# A minibinder on the PucR C-terminal helix-turn-helix domain

The starting design is a 77-residue minibinder that lays its first helix across a largely hydrophobic helical face of the target, a PucR C-terminal helix-turn-helix domain-containing protein from Eubacteriales. All structures and binding effects here are predictions from modelled interfaces, not measurements.

Target: MLKSIEGRSDLIAKEIQVLAAHDKEKGTQYCETLYHYLTCCRSLVKTCDALFTHRNTVLYRIRRMQDDFRIPLDDPAVHADLLLGVSLLLFEEKGPDFFLSAVNKTTS

Starting design: MSEEYSPKARLFALLIAAANGNDENAPRLSEEEIDELLDAMGVDDETKEEVKKKIEALQKGEKSGEEVIVEVWKILN

Structure prediction before any mutation:
Amino acid sequence: MLKSIEGRSDLIAKEIQVLAAHDKEKGTQYCETLYHYLTCCRSLVKTCDALFTHRNTVLYRIRRMQDDFRIPLDDPAVHADLLLGVSLLLFEEKGPDFFLSAVNKTTS
Amino acid sequence: MSEEYSPKARLFALLIAAANGNDENAPRLSEEEIDELLDAMGVDDETKEEVKKKIEALQKGEKSGEEVIVEVWKILN
């Protein structure tokens, strides 16, 4: 239980911070792309739908995250840490409004 | 690395990931860990119980993730 938070790799947290800094400085959507990719079970179709973005753009972002930002998307042992890290950074940068917009499919 | 993140940010990351993750990547919501995070934020016992009730409603499927996230945000801010 406690290990789900404290079992994260410090290196992975650093890589997510670099990704978030890049988004903030350049106006890109890498953290949003990572979040949706992980929450959509790494389904390209669902990720594209969530981002309102073409398949080739999402594929390019995933490739860049792996190659240029060194995000270990191919290591399933760290997917939980990646999701926690990116959720934390998106929340810190955008607050709750991002998550309300992103999951606003459920009407009350 | 984890000490660089506030208890509030850690709590919300847990809630977001639990609400929107899947079987392979969603964290388990430990009552003990939630207590520790709320204590670290310095909230009183009444506030802790209110937040814990909202989190319990999420775990039981009685409320959506966005409902709980918004409600907990309002309580803590």

Binder Ala13, Leu14, Ile16 and Ala17 cover target Leu83, Leu84, Ser87 and Leu88. Binder Asn20, Asn22 and Asn25 supply hydrogen bonds at one end, while helix 4 rests near target Phe91, Pro96 and Leu100. Each design is compared with the parent sequence, the best so far.

## The N-terminal loop and helix 1

With p.Tyr5Trp, the binder is predicted to grip the target far worse. Binder Tyr5 hydrogen-bonds to target Gln17 and lies against Leu88 and Leu89. The variant has no reliable pose, but the larger indole may simply not fit.

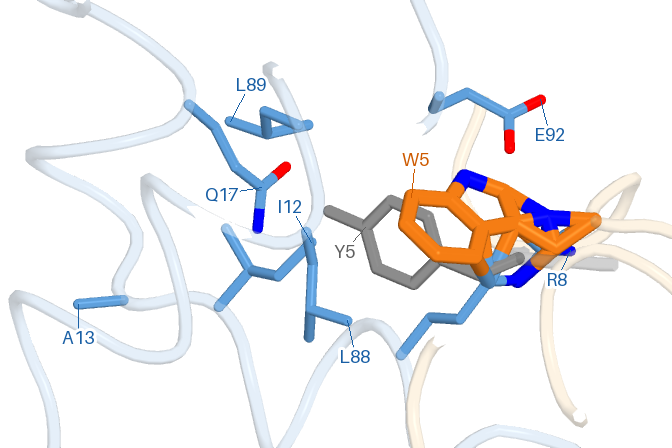
Binder p.Tyr5Trp near target Gln17, Leu88 and Leu89, with the old side chain gray, the new one orange and target residues blue. In every panel, a dashed line is a polar contact in that particular model; a bond that most other predictions lack is treated as absent in the text.

Combining p.Glu4Pro, p.Ala9Gly and p.Gly21Met likely gives a poorer binder. The original residues only graze the target: Glu4 at Gln17, Ala9 at Leu88 and Glu92, and Gly21 at Leu83. No convincing pose emerges. Moving glycine and proline around could disturb the backbone, though no single replacement can be blamed.

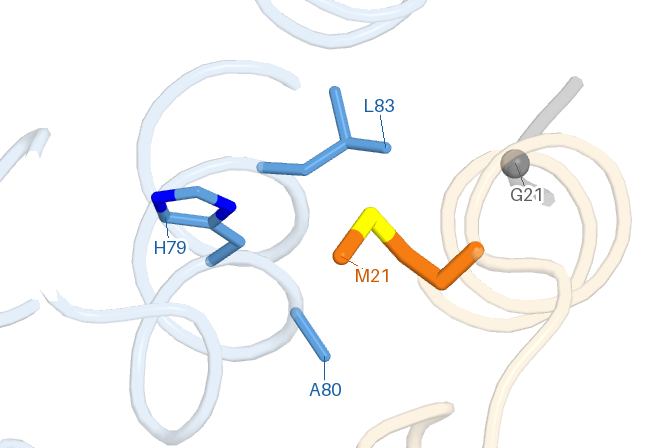
Binder p.Gly21Met beside target His79, Ala80 and Leu83.

Per the model, p.Ala9Leu with p.Phe12Tyr and p.Val70Ile probably impairs recognition. In the parent sequence, Ala9 brushes target Leu88 and Glu92, Phe12 meets Phe91, and Val70 meets Leu100. Every replacement adds bulk, so crowding is plausible, but the pose is too uncertain to tell.

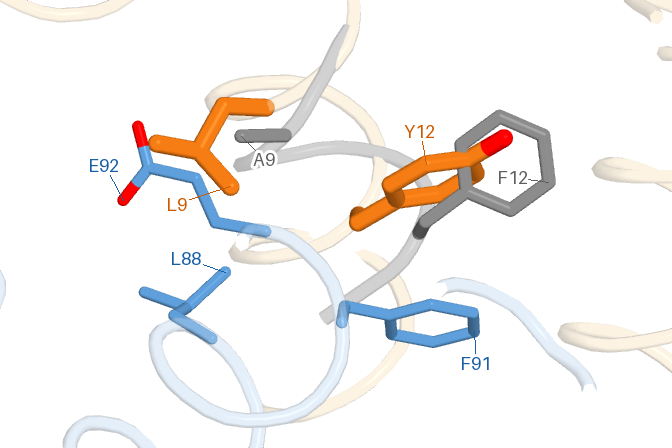
Binder p.Ala9Leu and p.Phe12Tyr with target Leu88, Phe91 and Glu92.

## Helices 1 and 4 around target Phe91

Under p.Met1Ser and p.Trp73Tyr, predicted affinity moves upward, and this becomes the parent sequence. Binder residue 1 makes no lasting contact in either form. Tyr73 keeps the tryptophan's contact with target Pro96 but loses Phe91, and the pose shifts. These contacts do not explain the gain.

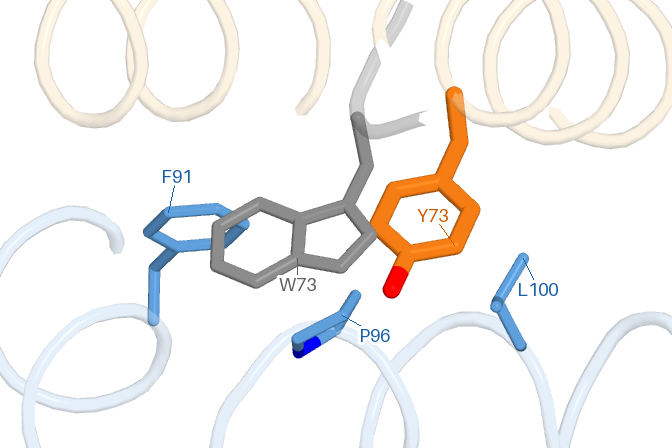
Binder p.Trp73Tyr with target Phe91, Pro96 and Leu100.

For p.Phe12Val with p.Asn20Thr, the prediction is a large loss in complex formation. Binder Phe12 rests on target Phe91, while Asn20 hydrogen-bonds to Tyr35 and touches Thr39. The variant cannot be placed reliably. Both new side chains are short and beta-branched, which could cost reach and weaken helix 1.

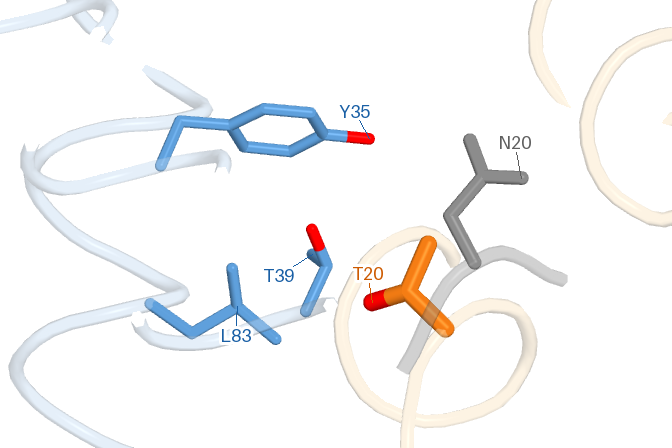
Binder p.Asn20Thr with target Tyr35, Thr39 and Leu83.

The design carrying p.Tyr73Ile is probably a much worse binder. Tyr73 lies against target Pro96, and with isoleucine no dependable pose is found. Aromatic faces stack well on proline rings, suggesting that hydrophobicity alone is insufficient here.

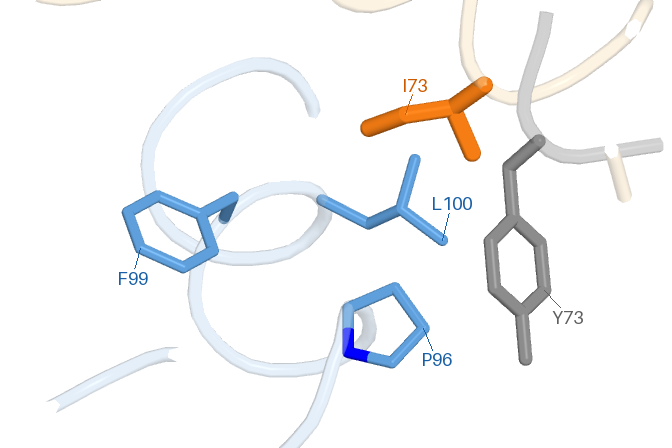
Binder p.Tyr73Ile with target Pro96, Phe99 and Leu100.

With p.Phe12Met, the modelled grip is far better, and the replacement is carried forward. Met12 contacts target Phe91 just as the phenylalanine does, and binder Glu66 gains a hydrogen bond to target Ser101. A flexible, unbranched chain may fit against Phe91 more easily than a rigid ring or a short valine, letting helix 4 settle too.

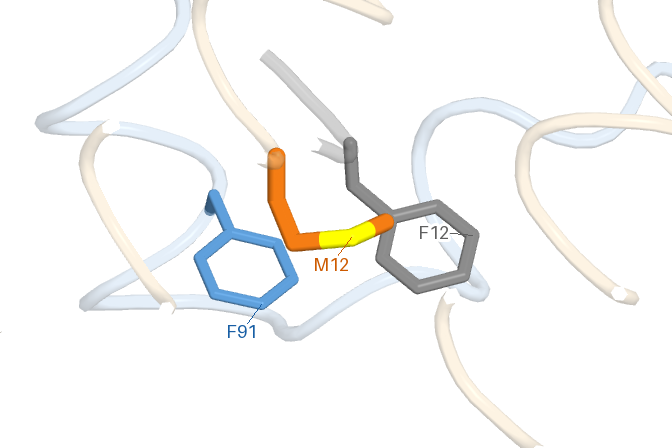
Binder p.Phe12Met beside target Phe91.

Introducing p.Glu4Ala and p.Ala9Pro likely makes a poorer binder than the parent sequence. Ala4 grazes target Leu88 and Glu92, where Glu4 has no stable contact. Pro9 retains Phe91 and adds Glu92, and binder Ala13 picks up target Ser87. The added contacts do not explain the loss; proline may strain helix 1.

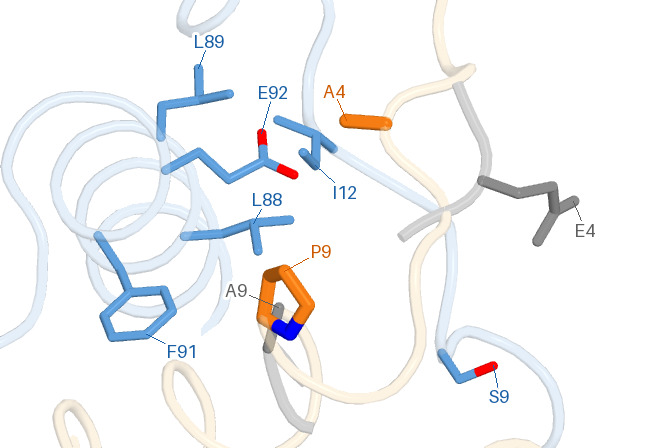
Binder p.Glu4Ala and p.Ala9Pro near target Leu88, Phe91 and Glu92.

## The two flanks of the interface

According to the model, p.Tyr5Phe, p.Asn22Leu and p.Glu66Asp together probably impair recognition severely. Binder Tyr5 sits against target Ile12, Leu88, Leu89 and Glu92. Asn22 hydrogen-bonds to the target's Leu38 backbone, and Glu66 to Ser101. The new pose is unreliable, but leucine's side chain cannot hydrogen-bond and aspartate may fall short.

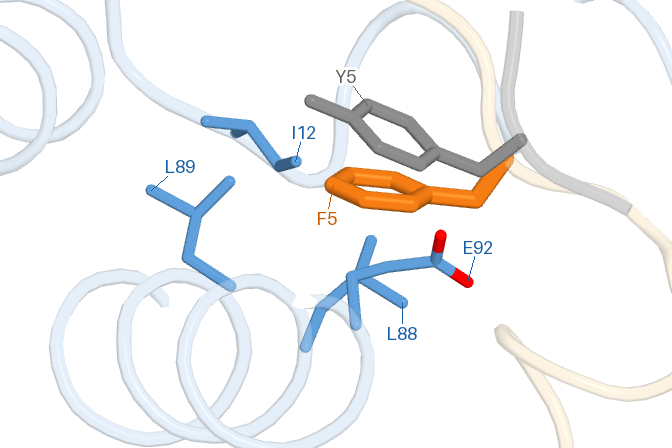
Binder p.Tyr5Phe, laid onto the earlier design's pose, with target Ile12, Leu88, Leu89 and Glu92.

Under p.Ser2Tyr, p.Val70Ala and p.Tyr73Trp, computed affinity rises, giving a new parent sequence. Tyr2 reaches target Arg8 and Leu88, where serine makes no persistent contact. Ala70 keeps Leu100, and Trp73 spans Phe91 and Pro96, as Tyr73 by now also does. The added aromatic contact at position 2 is a plausible contributor, but it is not tested alone.

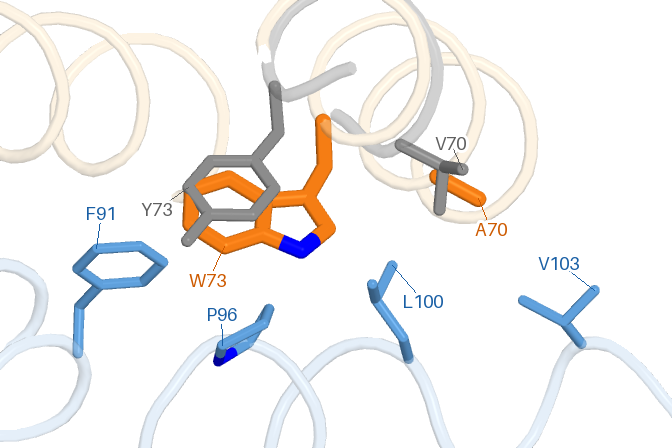
Binder p.Tyr73Trp and p.Val70Ala with target Phe91, Pro96, Leu100 and Val103.

The pair p.Tyr5Phe and p.Glu33Arg brings a predicted gain in complex formation, and both are kept. Phe5 preserves the contacts with target Leu88, Leu89 and Glu92, so the hydroxyl seems dispensable. Binder residue 33 goes from grazing target Arg8 to grazing Leu84. Meanwhile, the binder's Ser1 backbone gains a hydrogen bond to target Asp10, and Tyr2 settles onto target Ala13 and Gly85.

Either replacement could be responsible. The result also suggests that the earlier loss involving Phe5 comes from its companions at positions 22 and 66.

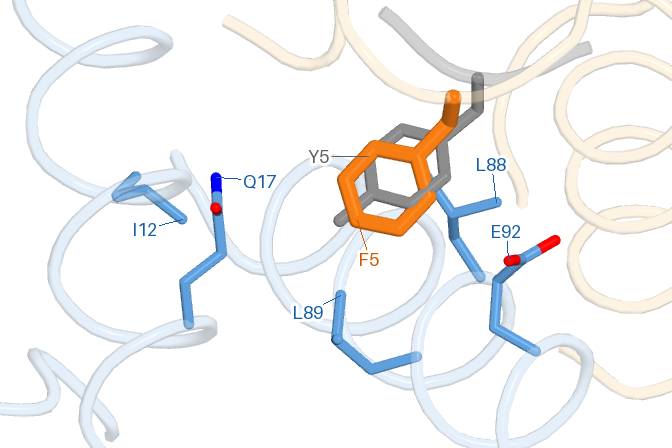
Binder p.Tyr5Phe near target Leu88, Leu89 and Glu92.

## The loops on either side of helix 1

The design with p.Tyr2Asn, p.Glu4Asn and p.Asn25Glu is probably a far worse binder. Asn2 gives up the tyrosine's contacts with target Ala13, Gly85 and Leu88, and residue 4 loses its faint touch on Gln17. Glu25 trades Asn25's hydrogen bond to the target's Leu38 backbone for bonds to His79 and the Ala80 backbone.

The binder's Ser1 bond to Asp10 also disappears, as does a salt bridge from binder Glu24 to target Arg42. Both ends of the interface suffer, so the cause is hard to assign.

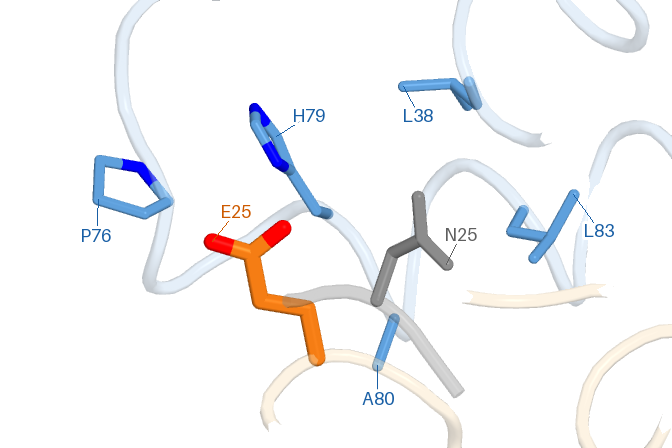
Binder p.Asn25Glu near target Leu38, His79, Ala80 and Leu83.

With p.Asn20Gly and p.Glu24Val, the expected grip is far worse. Gly20 loses the hydrogen bond to target Tyr35 and only brushes Thr39. Val24 exchanges the Arg42 salt bridge for contact with Ala80, which apparently cannot make up for the lost polar pairings. Binder Ser1 and Tyr2 lose contacts as well.

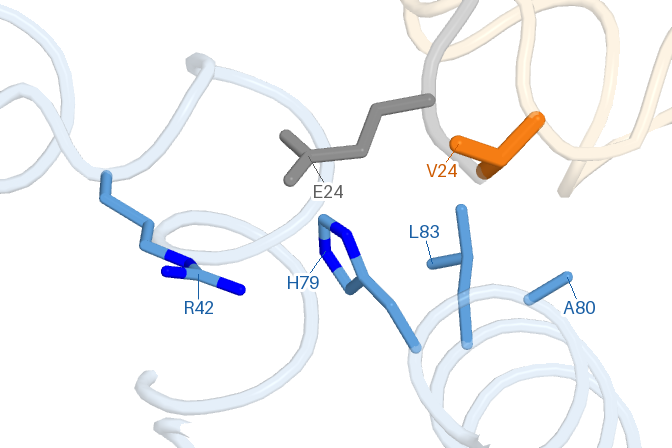
Binder p.Glu24Val with target Arg42, His79, Ala80 and Leu83.

On its own, p.Asn22Gln likely yields a poorer binder. Gln22 still touches target Cys41, but its hydrogen bond moves from the backbone of Leu38 to that of Thr39. Binder Asn25 gains a bond to His79 and leaves Leu83, while the Glu24 salt bridge and Ser1 bond vanish. The extra methylene seems to push the loop out of register.

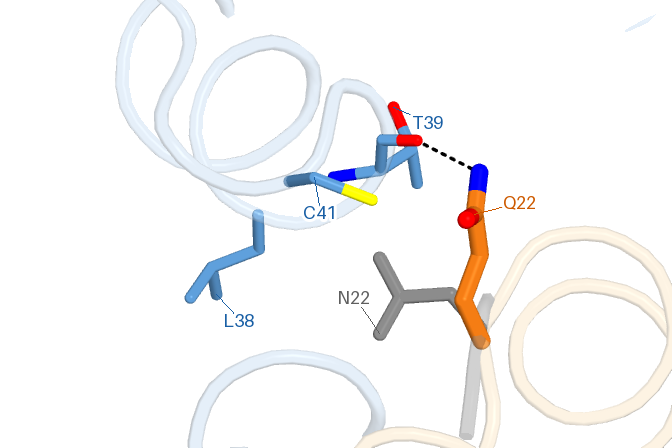
Binder p.Asn22Gln with target Leu38, Thr39 and Cys41.

Per the model, p.Asn25Ile with p.Trp73Ile probably does severe harm to recognition. Ile25 touches target Ala80 in place of Leu38, His79 and Leu83. Ile73 keeps Pro96 and adds Leu100 but loses Phe91. The pose shifts, and binder Ser1 and Tyr2 lose contacts. This fits the earlier loss with Ile73, although either replacement could contribute.

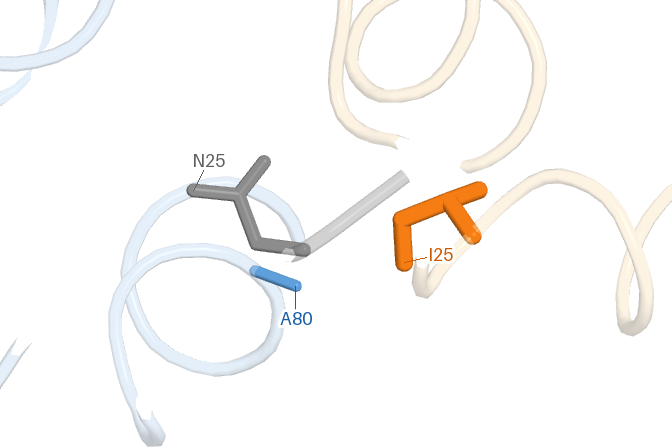
Binder p.Asn25Ile near target Ala80, with the old binder laid onto the new pose.

Under p.Asn25Glu alone, predicted affinity falls sharply. Glu25 hydrogen-bonds to target His79 but lets go of the Leu38 backbone and Leu83, and the Glu24 salt bridge and Ser1 bond are lost again. Asparagine's amide can donate a hydrogen bond to a backbone carbonyl, whereas neither charged glutamate nor isoleucine has a side chain that can. That may explain why both fare poorly.

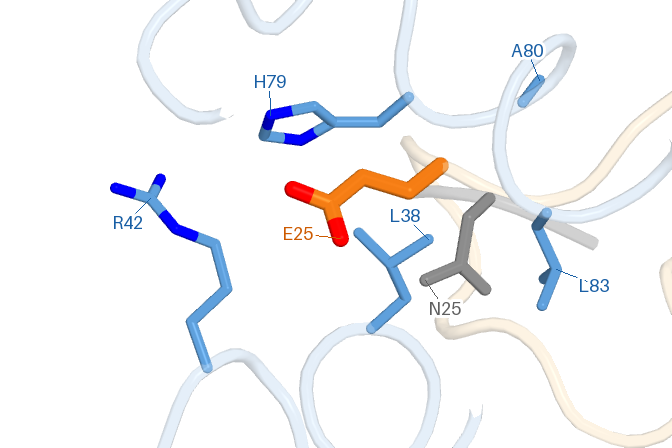
Binder p.Asn25Glu with target Leu38, Arg42, His79 and Leu83.

For p.Phe5Trp with p.Glu24Asp, the model predicts a large loss in complex formation. Binder Phe5 lies on target Leu88, Leu89 and Glu92, and Glu24 pairs with Arg42. No trustworthy pose results. Aspartate may be too short for the salt bridge, but tryptophan at position 5 has already fared badly alone and could be cause enough.

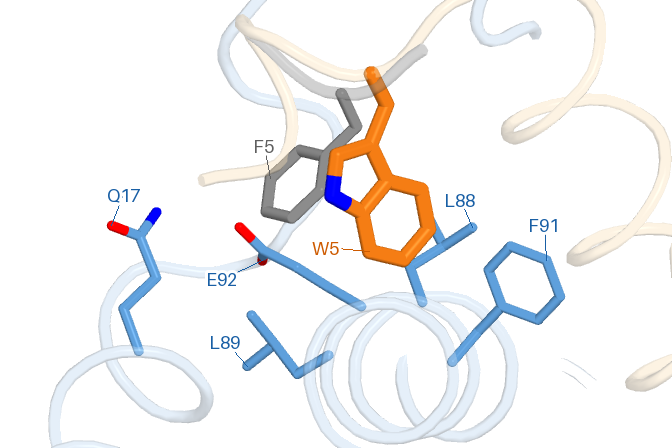
Binder p.Phe5Trp near target Leu88, Leu89, Phe91 and Glu92.

## The whole interface

The best design carries p.Met1Ser, p.Ser2Tyr, p.Tyr5Phe, p.Phe12Met, p.Glu33Arg and p.Val70Ala, with Trp73 restored. It has a confidently modelled interface and is predicted to bind far better than the start.

Best design: SYEEFSPKARLMALLIAAANGNDENAPRLSEERIDELLDAMGVDDETKEEVKKKIEALQKGEKSGEEVIAEVWKILN

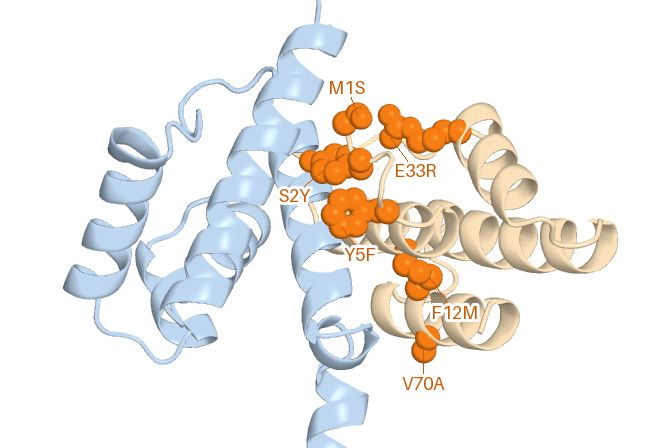
The whole final complex, with the target pale blue, the binder pale orange and side chains that differ from the start as orange spheres.

The predictions favor a compact hydrophobic center. Binder Ala13, Leu14, Ile16 and Ala17, never varied here, cover the target helix from Leu83 to Phe91. Flexible Met12 against Phe91 is the clearest single improvement. Around this center, the model prefers aromatic rings: binder Tyr2 over target Gly85 and Leu88, Phe5 over Leu88 and Leu89, and tryptophan or tyrosine at 73 over Phe91 and Pro96.

At the edges, the predictions favor polar side chains of the proper length. Binder Asn22 and Asn25 bond to the target's Leu38 backbone. Asn20 pairs with target Tyr35, Glu24 with Arg42, and Glu66 with Ser101, though these are only varied alongside other replacements.

The predictions argue most directly against tryptophan at binder position 5, isoleucine at 73, glutamine at 22 and glutamate at 25. More tentatively, they also discourage proline or glycine within helix 1 and hydrophobic replacements in the polar loop that follows it.